The target is an HMA domain-containing protein from Acidobacteriaceae.

Target sequence: MFRRKFLQLATLASAGALAPMDALATVKTATYHVKGFSCITCATGLDTMLAKEKGIQSSKSTYPEGLVKVAYDPKQTNERSIVAFITDLGFTVDSNPA

Starting nanobody, numbered sequentially along its chain: EVQLVESGGGLVQAGESLRLSCAASGSISDFGSMGWYRQPPGKQREGVAAINIFGGTEYAESVKGRFAISKANAKNTVYLQMNSLRPEDTAVYYCKVRSRGTDYWGQGTQVTVSS

All structures and binding effects here come from computation rather than measurement.

What's the verdict on S33→N, in the binder's CDR1 loop, where the serine rests against the target's G90? Neutral: predicted binding is about the same, and the starting design remains the baseline. The asparagine hydrogen-bonds to the target backbone at T87 and D88 and touches L89 and G90. Those bonds may only repay the cost of taking a polar group out of water.

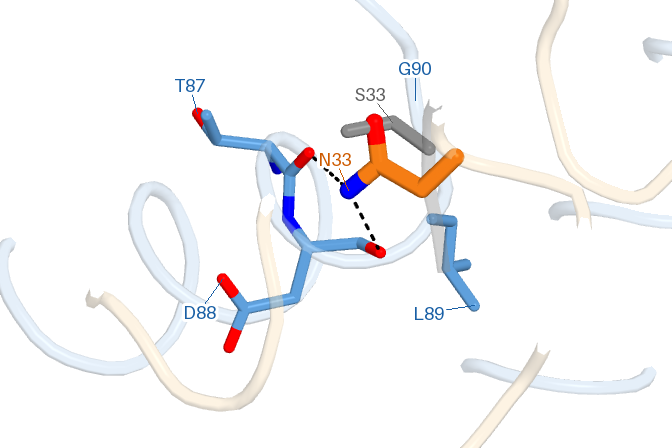
S33→N beside target T87, D88, L89 and G90, with the old side chain gray, the new one orange and target residues blue. These views use one predicted model apiece and draw its polar contacts as dashes; only those that persist from model to model count as bonds in the text.

In CDR2, the binder's N52 hydrogen-bonds to the backbone of target G36 and lies against G90 and F91. Where does N52→D stand relative to the baseline? Far behind in predicted binding. No reliable bound arrangement emerges, so there are no new contacts to read. Aspartate has nearly the same shape, which suggests that its charge or its lack of a hydrogen-bond donor is the trouble.

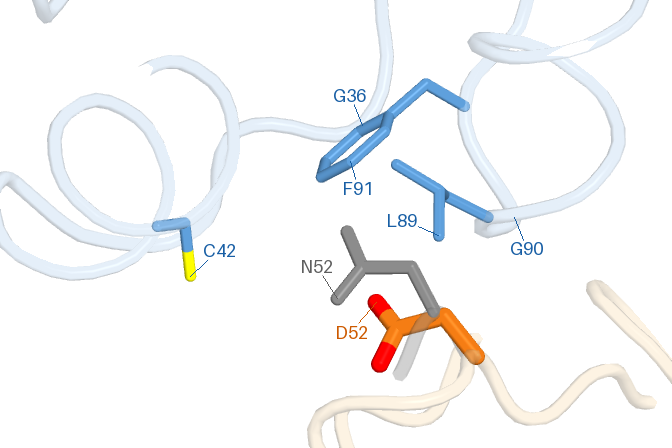
N52→D with target G36, C42, L89, G90 and F91.

The binder's G101, in CDR3, bonds through its backbone to D88 on a target helix. Does G101→R increase binding, decrease it or leave it unchanged? Predicted binding increases, and this becomes the baseline. Arginine keeps the backbone bond, adds a salt bridge to D88 and leans on target A84 and D88. A long, positive side chain probably suits this acidic spot.

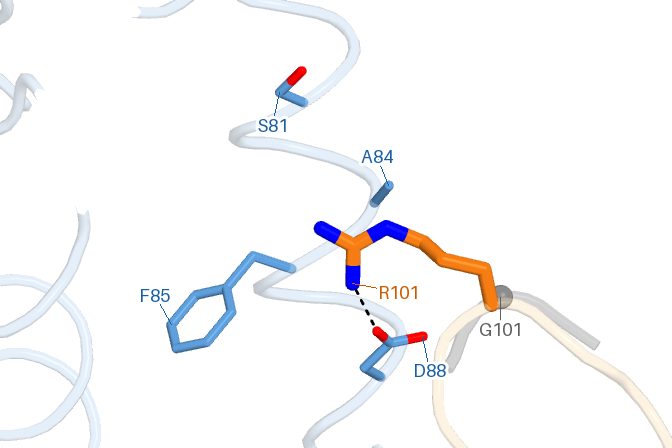
G101→R with target S81, A84, F85 and D88.

How does N52→T fare, replacing the binder asparagine that meets target G36, G90 and F91? Very unfavourably, with much weaker predicted binding. The modelled complex is too uncertain to interpret, but a shorter, branched side chain may be unable to reach the G36 backbone.

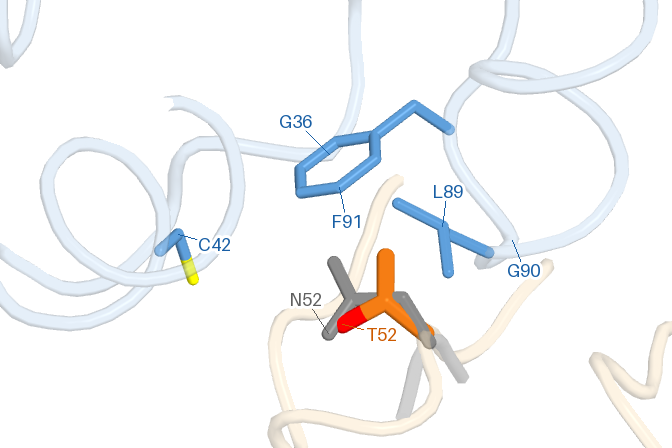
N52→T near target G36, G90 and F91.

The next round pairs E58→R with R101→G. The binder's E58, in CDR2, touches target K35 and hydrogen-bonds to T92, while its R101 holds A84 and D88. Where does the pair land? Far behind the baseline, by prediction. R58 shifts to target G36 and the G90 backbone, G101 has no salt bridge, and the binder's F54 loses touch with target C42. Undoing the earlier gain probably explains part of the drop, and a positive charge near K35 may add to it.

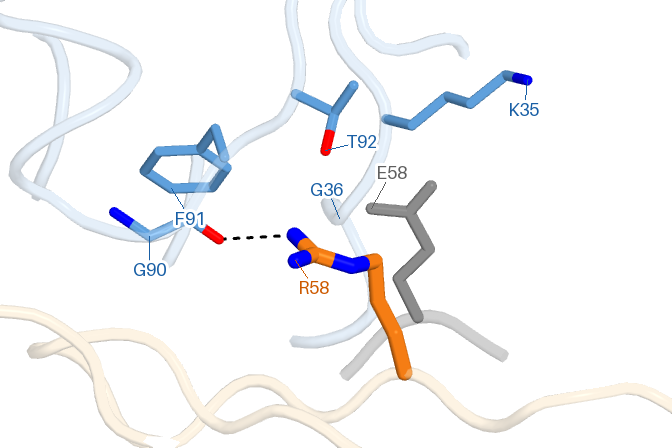
E58→R with target K35, G36, G90, F91 and T92.

The binder's A50, in CDR2, makes no consistent contact with the target. Does A50→L move binding up, down or not at all? Up, the prediction says, and leucine joins the baseline. It only grazes target G90 and T92, so the contacts explain little. It may fill some space or steady neighbouring binder residues.

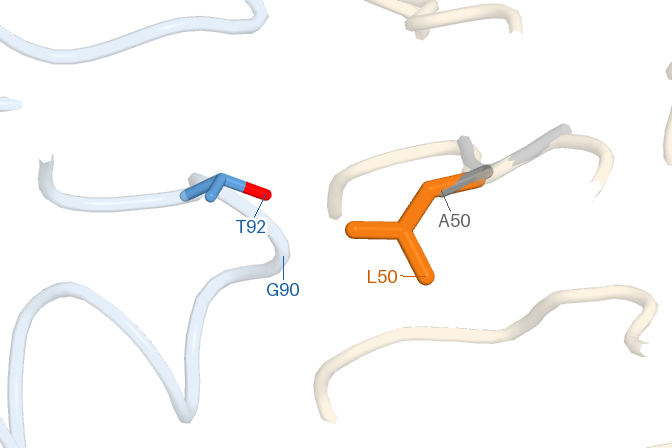
A50→L with target G90 and T92.

What should we make of R98→S together with R101→G? Both CDR3 arginines form salt bridges with target D88, with R98 also touching T87 and R101 touching A84 and F85. The result is unfavourable, with weaker predicted binding. S98 only brushes D88, and G101 keeps just its backbone bond. Lost charge pairing is the likely cause, though this round cannot say how much R98 matters by itself.

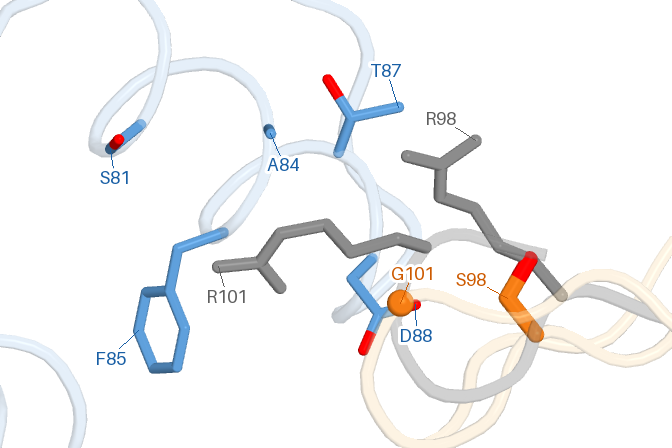
R98→S and R101→G with target A84, F85, T87 and D88.

Now come S33→G and T57→D. The binder's S33 touches target G90 and, in this baseline, shares a backbone-to-backbone bond with D88. Its T57, in CDR2, bonds to target S38 through both backbone and side chain. Where does this variant stand? Ahead in predicted binding, so both edits carry forward. G33 keeps the D88 bond but gives up G90, D57 keeps the bonds to S38, and the binder's R98 loses its contact with T87. These contacts don't explain the gain, and neither edit can claim it alone.

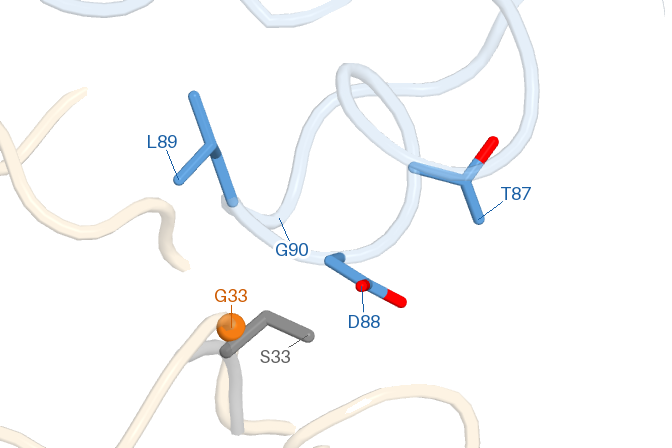
S33→G with target T87, D88, L89 and G90.

Does binding rise, fall or hold with G33→V and R101→Y, which replace the glycine bonded to the backbone of target D88 and the arginine paired with its charge? It is predicted to fall sharply. V33 presses on target L89 and G90 but loses the backbone bond. Y101 still touches D88 and bonds to it through its backbone, without the salt bridge or the A84 contact. Either loosening of the grip on D88 could be responsible.

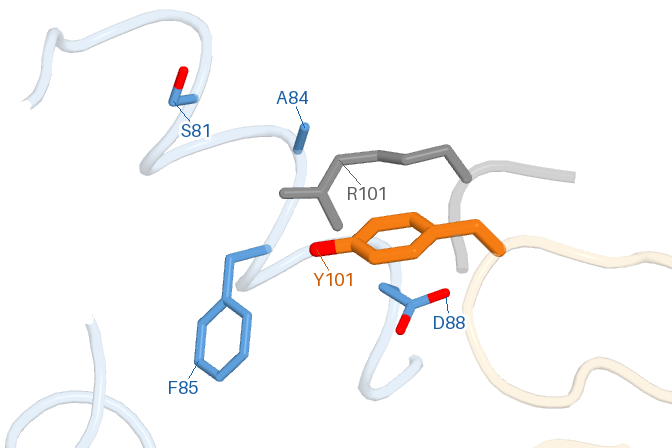
R101→Y with target S81, A84, F85 and D88.

What's the verdict on N52→W plus R101→Q, where the binder's asparagine meets target G36, G90 and F91, and its arginine meets A84 and D88? Strongly unfavourable, with far weaker computed binding. The binder cannot be placed on the target with confidence. Tryptophan may be too bulky for the site and glutamine cannot form a salt bridge, but their effects can't be separated.

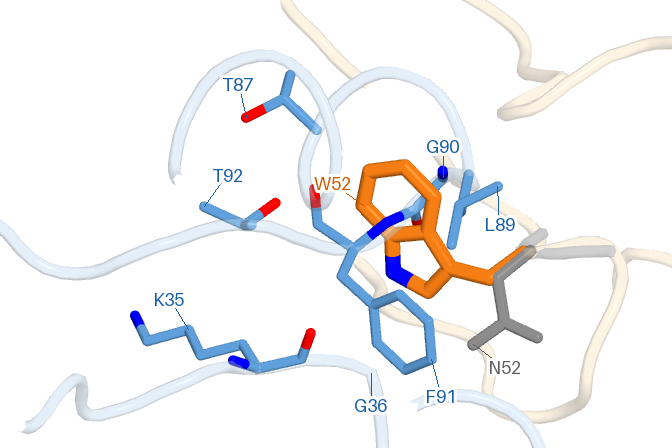
N52→W, laid onto the earlier design's pose, with target K35, G36, G90 and F91.

G33→L and D57→Y change the binder residues that hydrogen-bond to target D88 and S38, respectively. How does this pair compare with the baseline? It trails far behind in predicted binding. Both backbone bonds survive, L33 touches target G90, and Y57 trades a side-chain bond for packing against S38. Elsewhere, the binder's L50 loses G90 and its R98 shifts its packing from D88 to T87, hinting that added bulk displaces the neighbours.

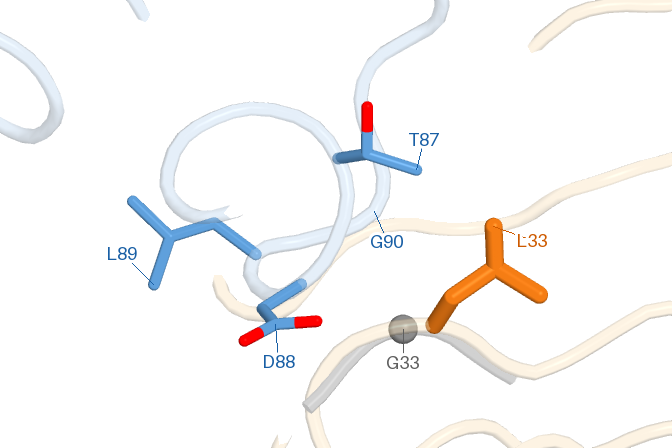
G33→L with target T87, D88, L89 and G90.

Is binding stronger, weaker or unchanged with D57→Y alone, replacing the aspartate bonded to target S38? Essentially unchanged in the prediction, so the baseline keeps D57. Tyrosine retains the backbone bond and rests against S38, suggesting that the side-chain bond is dispensable. This also points to leucine at 33 as the main problem in the previous round.

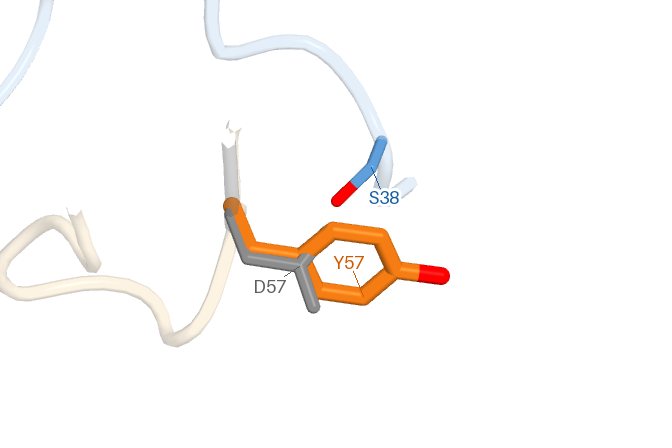
D57→Y with target S38.

How do N52→S and D57→E fare together? The binder's N52 bonds to the target's G36 backbone and touches G90 and F91, while its D57 bonds to S38. They fare unfavourably, with weaker binding expected. S52 still touches G90 and F91 but loses the G36 bond, and E57 keeps only its backbone bond to S38. Since position 57 tolerates tyrosine, the missing link to G36 is the likelier cause.

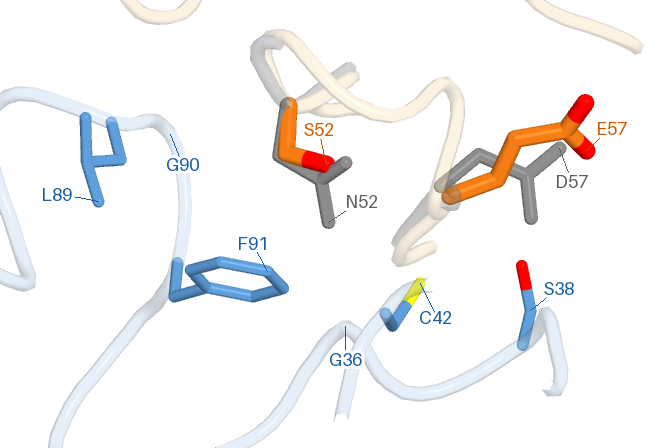
N52→S and D57→E with target G36, S38, G90 and F91.

The binder's R98 lies against target D88 and forms a salt bridge with it. Where does R98→N stand? About level with the baseline in predicted binding, and arginine stays. N98 touches D88 and bonds to the target backbone at T87 and D88. The binder's R100 gains a salt bridge to target E53, while its D103 comes close to the like-charged D88. Its L50 loses G90, and its R101 loses both A84 and the backbone bond to D88. The gains and losses plausibly cancel.

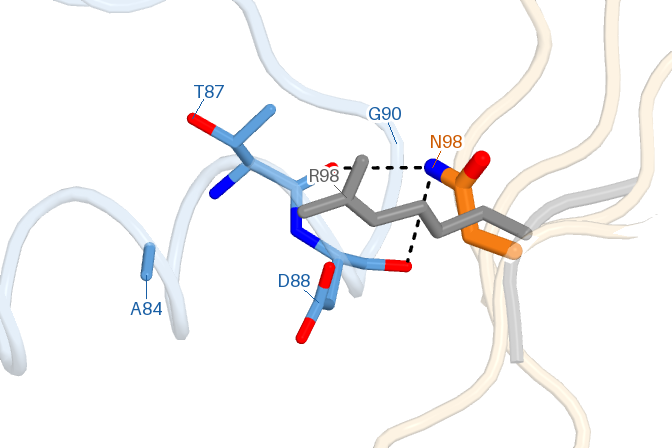
R98→N with target A84, T87, D88 and G90.

Does L50→T raise, lower or preserve binding, given that the binder's leucine now sits against target G90? Predicted binding is about the same, and leucine stays. Threonine makes only glancing contact with G90, so close packing there seems unnecessary. Perhaps something a little larger than alanine is enough.

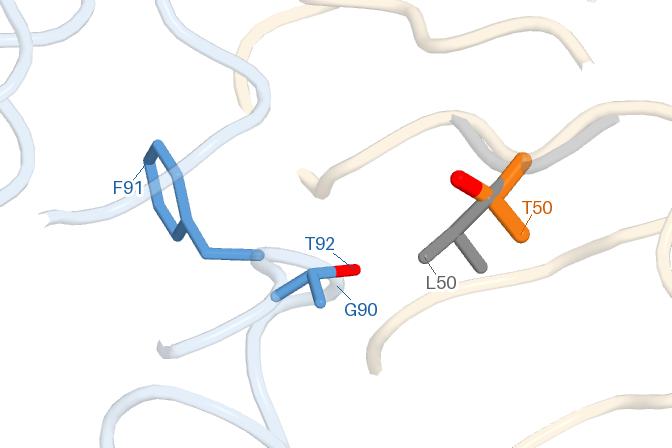
L50→T with target G90, F91 and T92.

What's the verdict on G33→D, at the binder glycine whose backbone bonds to that of target D88? Very unfavourable, with much weaker predicted binding. D33 touches target G90 but loses the backbone bond. The binder's L50 comes away from G90, and its R98 and R101 stop packing against D88. Since asparagine is tolerated here in the starting design, repulsion from D88 is a likelier explanation than size alone.

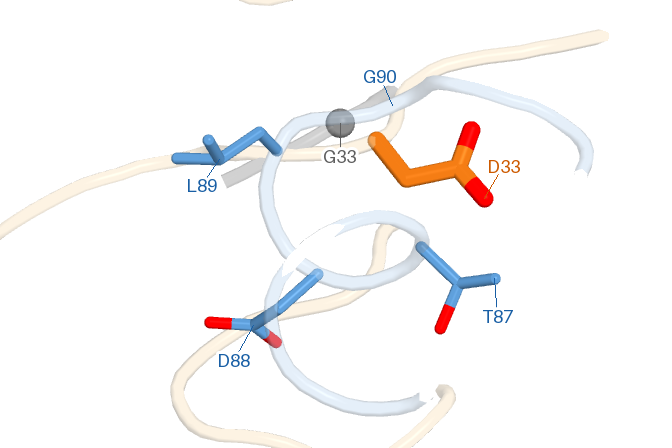
G33→D with target T87, D88, L89 and G90.

The best design carries S33→G, A50→L, T57→D and G101→R. It is predicted to bind far better than the starting nanobody, and its interface is modelled with confidence.

Final sequence: EVQLVESGGGLVQAGESLRLSCAASGSISDFGGMGWYRQPPGKQREGVALINIFGGDEYAESVKGRFAISKANAKNTVYLQMNSLRPEDTAVYYCKVRSRRTDYWGQGTQVTVSS

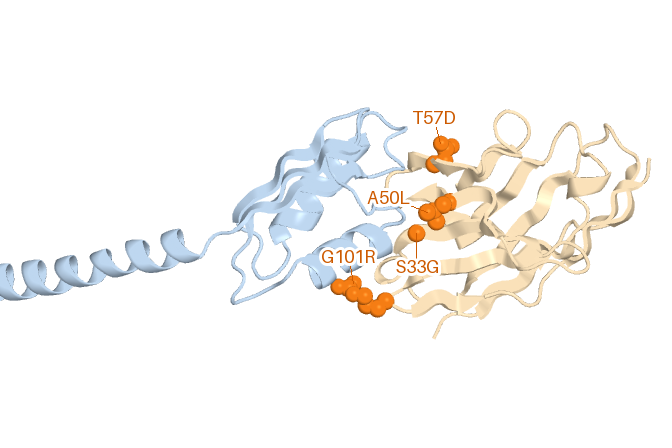
The whole final complex, with the target pale blue, the binder pale orange and side chains that differ from the start as orange spheres.

So what does this target want? The predictions favour positive charge around its D88, especially an arginine at binder position 101. The binder's R98 also pairs with D88, though asparagine does about as well there. They favour keeping asparagine at 52, where it reaches the target's G36 backbone, as every variant that replaces it falls behind.

The rest of CDR2 carries much of the modelled interface. The binder's I53 pairs backbones with target L89, and its F54 lies on a largely hydrophobic patch of C42, G45, L46, M49 and F91, though neither position is tested by an edit. Its E58 meets target K35 and T92 and looks worth keeping. Leucine or threonine serves at 50, and aspartate or tyrosine at 57, where the backbone holds target S38.

At binder position 33, the predictions favour glycine, with serine or asparagine workable in earlier designs. They argue against aspartate there and, less directly, against valine or leucine. They also discourage removing the charge at 101 and, tentatively, reversing it at 58.